# Changing a minibinder against a DUF177 protein

The target is a DUF177 domain-containing protein from Verrucomicrobiota.

Target sequence: MKKHLVIDLASLPEEGKSFAGELSQEIFDLPEGDAQPVGPLVYDLWVQRFSSELLLTGTLSAPFEFTCVRTLHPFVQTIHLEGAAVSVEIGREGELDVTEGLREEVLINFPVDPRCEEGDVPQKCEIDSRYLSVDKVPEDGLPTPPRAGSDDRWSALDKLKDQKDQL

Starting binder: GFFSMEELFDLFLRLMREAMERGYRRLMRFYDAIRQLYRRGDYRRFLMYLEFFVRLYPREERLRERRRRRRQ

Co-folded model of the target and the binder:
Amino acid sequence: MKKHLVIDLASLPEEGKSFAGELSQEIFDLPEGDAQPVGPLVYDLWVQRFSSELLLTGTLSAPFEFTCVRTLHPFVQTIHLEGAAVSVEIGREGELDVTEGLREEVLINFPVDPRCEEGDVPQKCEIDSRYLSVDKVPEDGLPTPPRAGSDDRWSALDKLKDQKDQL
Amino acid sequence: GFFSMEELFDLFLRLMREAMERGYRRLMRFYDAIRQLYRRGDYRRFLMYLEFFVRLYPREERLRERRRRRRQ
Repeated sequence: MKKHLVIDLASLPEEGKSFAGELSQEIFDLPEGDAQPVGPLVYDLWVQRFSSELLLTGTLSAPFEFTCVRTLHPFVQTIHLEGAAVSVEIGREGELDVTEGLREEVLINFPVDPRCEEGDVPQKCEIDSRYLSVDKVPEDGLPTPPRAGSDDRWSALDKLKDQKDQL
Repeated sequence: GFFSMEELFDLFLRLMREAMERGYRRLMRFYDAIRQLYRRGDYRRFLMYLEFFVRLYPREERLRERRRRRRQ
């Protein structure tokens, strides 16, 4: 099973191209004690060039064995992303290995507190009292800025961009 | 999506300003190209890449959070 997804930039059409397949679970290479993959990364992506980046959008799916934070029992949960969005910087070479970008997209979507009731085969969580804790994570929406009615909205960003580029 | 064109553009302007202020260089790389699409009147691609940028911003934050946790 392949361990790299390499995009040939010269053969990539201007509008992009579909790439579908599987990558070996070895690409995750996670430390002992972390969740571990129990199957390949399945991808179905639209890949296109924009600016100095490759943009990859679509689906990513990979099954992992997690340890439930409430029961401490192992369980399997598939991390399935219907709206994956990955960018990979294009270098000097005519091809680009995007594997690490896909790996990162899956990893950043791991549950913060894995629970077996959310696994592929949901299980009842029986709490071990030694590990009882109350975790609440507030969820905030993105704020909506005030309307700007003209092209001068770009002017402030243009000036800021010029300042930052002097670094 | 959930946003009108104007709302999505306003959100992009805010998030790009934040990216510039925070030094998120990978996100900042999109600025010139997106602005060029707007100036050329290629609004279909402009809106598509605005939506893409908005999706990339929280992912950049999560990636940076993960790196900070590993350094502790």

All structures and binding effects here are predicted by computer, not measured.

## Arg14→Glu, Met48→Asn, Leu56→His

Binder Arg14 rests on target Pro143, Met48 grazes target Gln48, and Leu56 meets target Ala85. Is binding diminished in this mutant?

Prediction: Yes, diminished. No reliable placement emerges. Histidine may suit the nonpolar alanine less than leucine does, though any of these changes could be responsible.

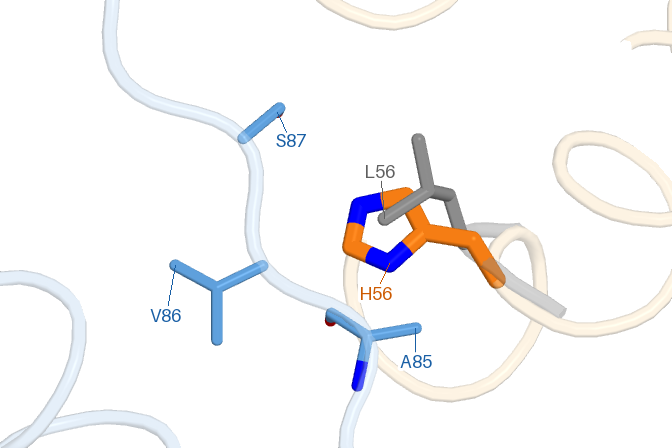
Leu56→His beside target Ala85, Val86 and Ser87, with the old side chain gray, the new one orange and target residues blue. Each close-up shows one of several predicted models, with close polar atoms joined by dashes; only those that persist from model to model count as bonds in the text.

## Tyr49→Leu

Tyr49, in the binder's third helix, hydrogen-bonds to target Gln48 and lies against Phe50 and Leu55. Does leucine improve binding?

Prediction: No, it makes binding worse, and the docking becomes uncertain. Leucine lacks both ring and hydroxyl, so this strand surface probably favors tyrosine's combination of packing and hydrogen bonding.

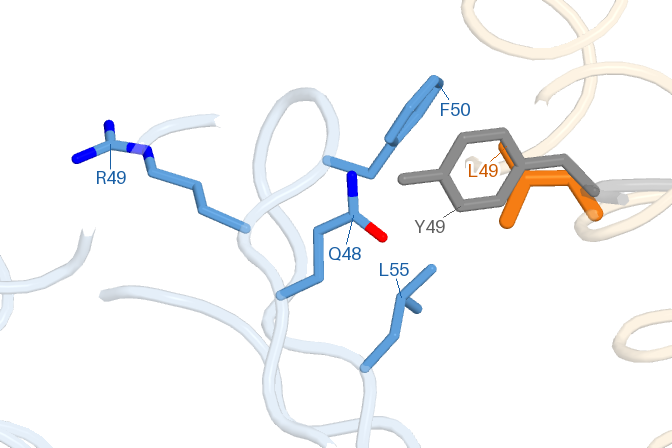
Tyr49→Leu with target Gln48, Phe50 and Leu55.

## Ala33→Asn, Leu37→Lys, Arg45→Ile

Binder Ala33 and Leu37 cover target Phe50, while Arg45 pairs with target Glu14. Would you expect these changes to destabilise the complex?

Prediction: Yes, the complex is likely destabilised, with no convincing arrangement. Polar groups beside the phenyl ring could be costly, as could losing the salt bridge.

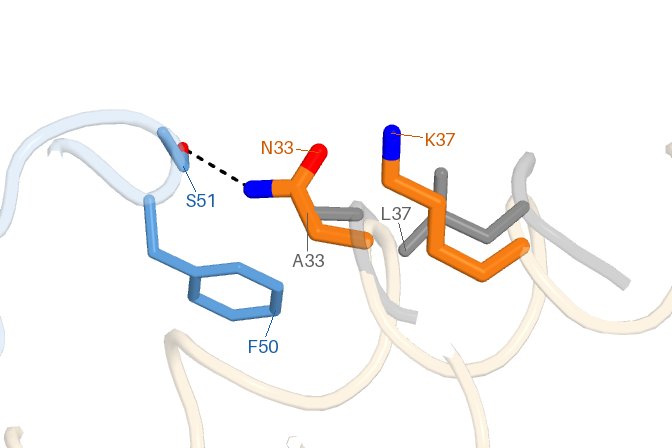
Ala33→Asn and Leu37→Lys near target Phe50 and Ser51.

## Arg26→Val, Phe52→Met

Binder Arg26 hydrogen-bonds to the backbone of target Ser87, and Phe52 sits on target Leu55 and Thr57. Where does this mutant land relative to the current lead?

Prediction: Below it, without a dependable binding position. Valine's side chain cannot hydrogen-bond, and flexible methionine may cover the strands less well than a flat ring.

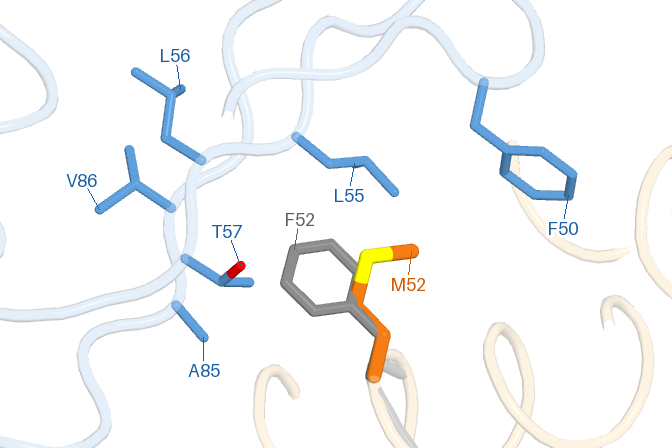
Phe52→Met overlaid near target Leu55, Thr57 and Ala85.

## Arg17→Tyr, Glu21→Pro, Asp32→His

Binder Arg17 touches target Leu157, Glu21 brushes target Leu160 and Lys164, and Asp32 pairs with target Lys161. Is binding diminished?

Prediction: Yes, and the binder's placement is unclear. Proline may disrupt the first helix, while histidine gives up the charge that attracts Lys161.

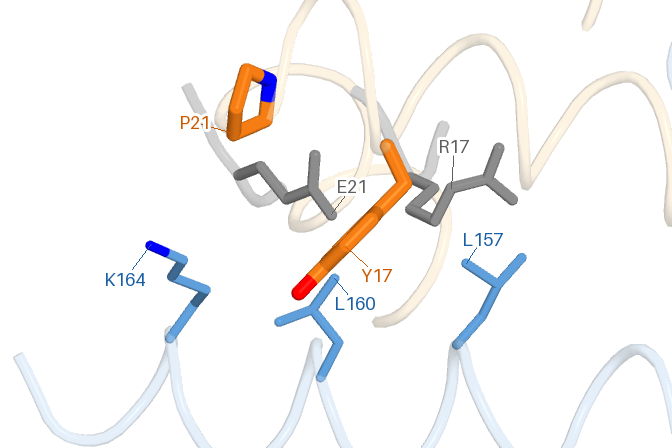
Arg17→Tyr and Glu21→Pro overlaid near target Leu157, Leu160 and Lys164.

## Arg35→Phe, Arg59→Leu, Arg66→Ile

Binder Arg35 and Arg59 form salt bridges with target Asp158 and Glu105 and touch Trp154 and Ile108, respectively. Arg66 leans on target Leu107. Do these changes improve binding?

Prediction: No, they make it worse. No trustworthy docking is found, perhaps because the acidic residues lose their polar partners.

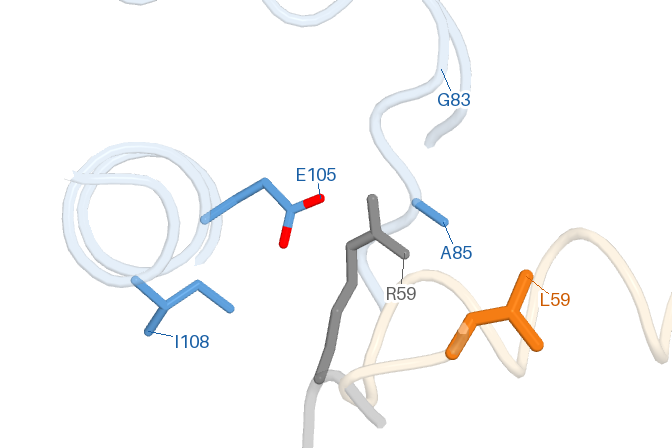
Arg59→Leu overlaid near target Ala85, Glu105 and Ile108.

## Gly1→Ser, Arg55→Asn, Arg62→Lys, Arg66→Tyr

Binder Gly1 has no steady contact. Arg55 touches target Ala85 and hydrogen-bonds to the backbone of Gly83 and Ala84. Arg62 engages target Ile108 and Asn109, and Arg66 meets Leu107. Would you expect this mutant to destabilise the complex?

Prediction: No, the complex is likely stabilised, and this becomes the current lead. Ser1 stays free and Asn55 only skims Ala85. Lys62 keeps the Ile108 packing and Asn109 hydrogen bond. Tyr66 covers both Leu107 and Ile108, plausibly a good use of a ring, though its contribution is not isolated.

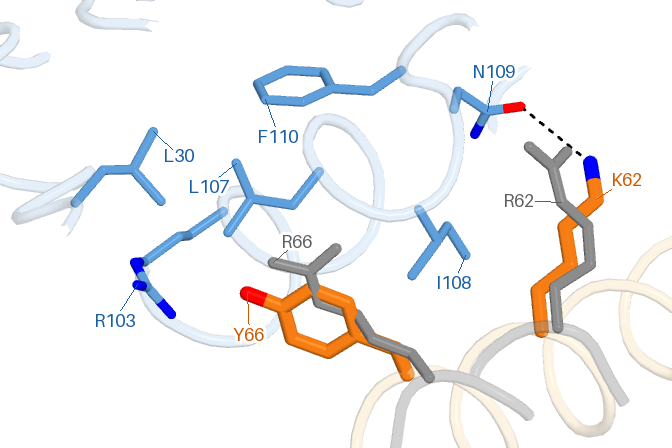
Arg66→Tyr and Arg62→Lys beside target Leu107, Ile108 and Asn109.

## Ile34→Val, Arg67→Val, Arg70→His

Binder Ile34 contacts target Phe50, Arg67 pairs with target Glu104, and Arg70 has no lasting partner. Where does this mutant land relative to the current lead?

Prediction: Far below it, with no credible placement. Thinner coverage of Phe50, the missing salt bridge and valine's weak helix preference may all contribute.

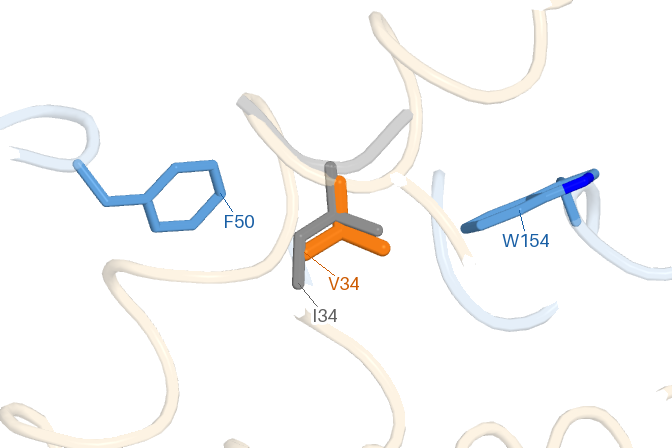
Ile34→Val with target Phe50 and Trp154.

## Asp10→Glu, Pro58→Glu

Binder Asp10 forms a salt bridge with target Arg153, while Pro58, in the third helix, has no steady contact. Is binding diminished?

Prediction: No, it is enhanced, and both changes join the current lead. Neither glutamate holds onto the target. Binder Arg59 gains a salt bridge to target Glu104, while other contacts lapse, including binder Leu13 on target Leu157. Contacts explain little here, but removing proline may steady the helix.

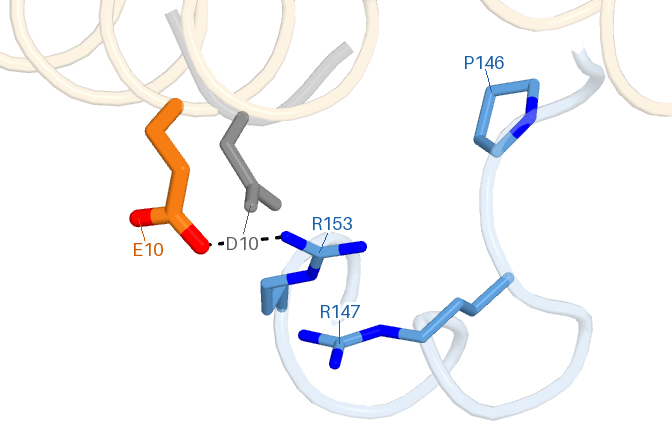
Asp10→Glu near target Pro146, Arg147 and Arg153.

## Ser1→Val, Glu6→Asp, Lys62→Gln

Binder Ser1 and Glu6 lack steady partners. Lys62 lies on target Ile108 and hydrogen-bonds to Asn109. Do these changes improve binding?

Prediction: No, they make it worse. Val1 grazes target Lys159, Asp6 stays free, and Gln62 retains only Ile108. The binder shifts, bringing its Phe2 and Phe3 to target Gln163. Losing the Asn109 bond may be part of the cost.

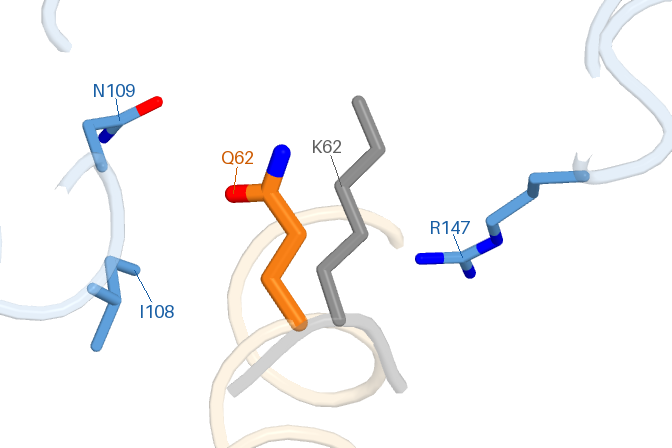
Lys62→Gln overlaid near target Ile108, Asn109 and Arg147.

## Arg59→Ser

Binder Arg59 now pairs with target Glu104 and Glu105 and hydrogen-bonds to the Gly101 backbone. Would you expect serine to destabilise the complex?

Prediction: No, the complex is likely stabilised, and the current lead takes up this change. Ser59 hydrogen-bonds to Glu105. The binder shifts, its Phe2 and Phe3 reaching target Gln163 while its Arg26 and Arg29 lose their salt bridges. A small polar side chain may allow a better overall fit while still satisfying Glu105.

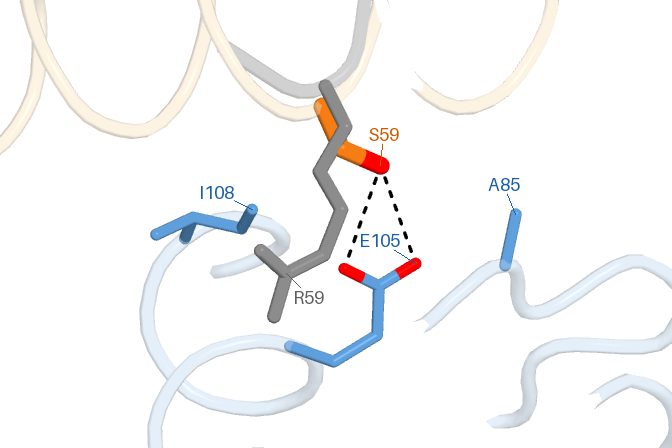
Arg59→Ser overlaid near target Ala85, Glu105 and Ile108.

## Met28→Ile

Met28, in the binder's second helix, makes no steady target contact. Where does the isoleucine mutant land relative to the current lead?

Prediction: Far below it. Ile28 makes no contact either, yet the binder moves, and its Phe2 and Phe3 lose packing against target Gln163, Gln166 and Ala156. The effect seems indirect: isoleucine, branched near the backbone, may disturb the binder's own helices.

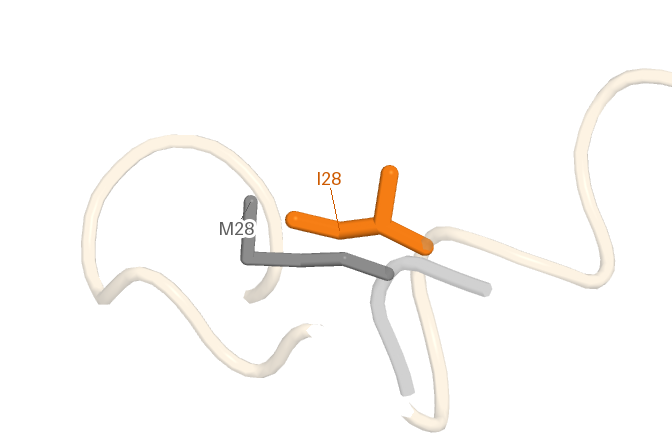
Met28→Ile, with no target residue close enough to draw.

## Leu8→Arg, Leu37→Asp, Leu50→Glu, Glu51→Asn

Binder Leu37 covers target Phe50. Leu50 and Glu51 press on target Leu160, which Leu8 grazes, and Glu51 also pairs with target Lys164. Is binding diminished?

Prediction: Yes, greatly, and no firm placement remains. Charged replacements for the leucines probably clash with the nonpolar Phe50 and Leu160 surfaces, although no single change can be blamed.

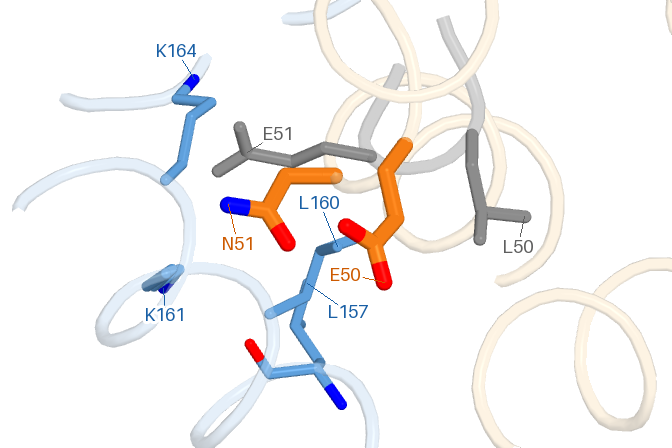
Glu51→Asn and Leu50→Glu overlaid near target Leu157, Leu160 and Lys164.

## Phe3→Tyr, Lys62→Arg

Phe3, in the binder's opening loop, rests on target Ala156 and Lys159, and its backbone hydrogen-bonds to Gln163. Binder Lys62 holds target Ile108 and Asn109. Do these changes improve binding?

Prediction: No, they make it much worse. The binder shifts, Tyr3 disengages, and Arg62 keeps only Ile108. Arginine reaches Asn109 in the starting design, so the trouble may lie in this arrangement or in tyrosine's added hydroxyl.

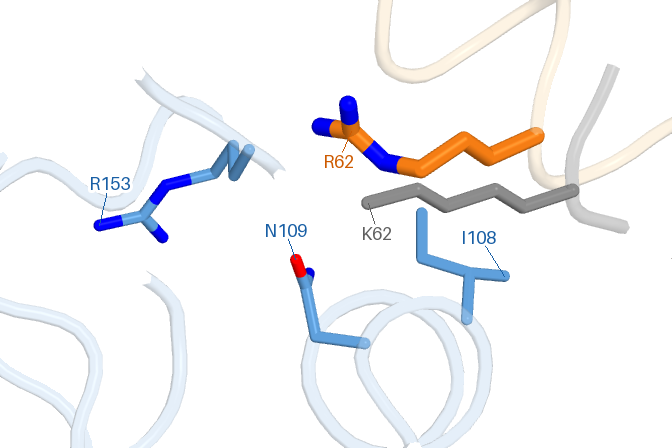
Lys62→Arg with target Ile108, Asn109 and Arg153.

## Phe3→Tyr, Tyr49→Arg, Glu51→Asp, Tyr57→Phe

Binder Phe3 touches target Ala156 and Lys159, and Tyr49 spans target Gln48, Phe50 and Leu55. Binder Glu51 meets target Leu160 and Lys164, while Tyr57 lies against target Arg153. Would you expect these changes to destabilise the complex?

Prediction: Yes, probably severely. The binder docks differently, and none of the new residues keeps a steady contact. Losing Tyr49 is a plausible cause, given the leucine result, but Phe3→Tyr is suspect too.

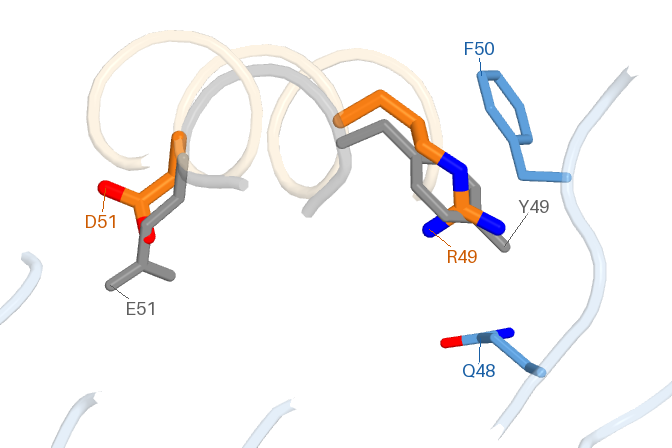
Tyr49→Arg and Glu51→Asp overlaid near target Gln48 and Phe50.

## Phe2→Asn, Phe30→Leu, Glu51→Ala

Binder Phe2 touches target Asp162, Gln163 and Gln166, and Phe30 covers target Phe50, Glu53 and Leu55. Binder Glu51 engages target Leu160 and Lys164. Where does this mutant land relative to the current lead?

Prediction: Above it, so all three changes are kept. Asn2 and Ala51 have no steady contacts, while Leu30 stays on Phe50 and Glu53. Binder Arg29 regains its salt bridge with target Glu89, possibly helped by the smaller neighbor at position 30.

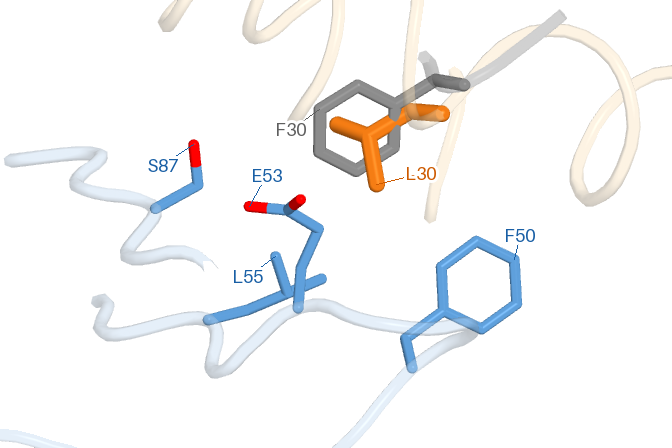
Phe30→Leu beside target Phe50, Glu53 and Leu55.

## The resulting design

This mutant is the best overall, predicted to bind far better than the start and with a confidently modelled interface. It carries Gly1→Ser, Phe2→Asn, Asp10→Glu, Phe30→Leu, Glu51→Ala, Arg55→Asn, Pro58→Glu, Arg59→Ser, Arg62→Lys and Arg66→Tyr.

Final binder: SNFSMEELFELFLRLMREAMERGYRRLMRLYDAIRQLYRRGDYRRFLMYLAFFVNLYESEEKLREYRRRRRQ

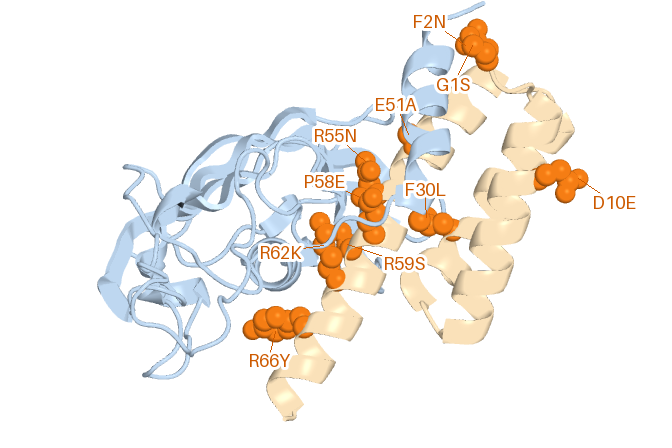
The whole final complex, with the target pale blue, the binder pale orange and changed side chains as orange spheres.

## What this target wants

On the target's strands, the predictions favor nonpolar side chains around Phe50, supplied by binder Leu30, Ala33, Ile34 and Leu37. Binder Tyr49 adds a ring and a hydrogen bond to target Gln48, Phe52 covers target Leu55 and Thr57, and Arg29 pairs with target Glu53 and Glu89.

Along the target helix containing Glu104, they favor a mixture: small, polar Ser59 for target Glu105, Lys62 for Asn109, Leu63 and Tyr66 over Ile108, and positive Arg67 for Glu104.

The target's stretch from Trp154 to Leu160 takes hydrophobic or aromatic partners, namely binder Phe3, Leu11, Leu15, Leu47, Leu50, Val54 and Tyr57. At its edges, binder Glu61 meets target Arg153 and Asn55 meets target Lys161.

Single changes argue against leucine at binder position 49, isoleucine at 28 and arginine at 59. Combined changes suggest, less firmly, avoiding tyrosine at 3, proline within helices, and charges in place of the leucines facing target Phe50 and Leu160.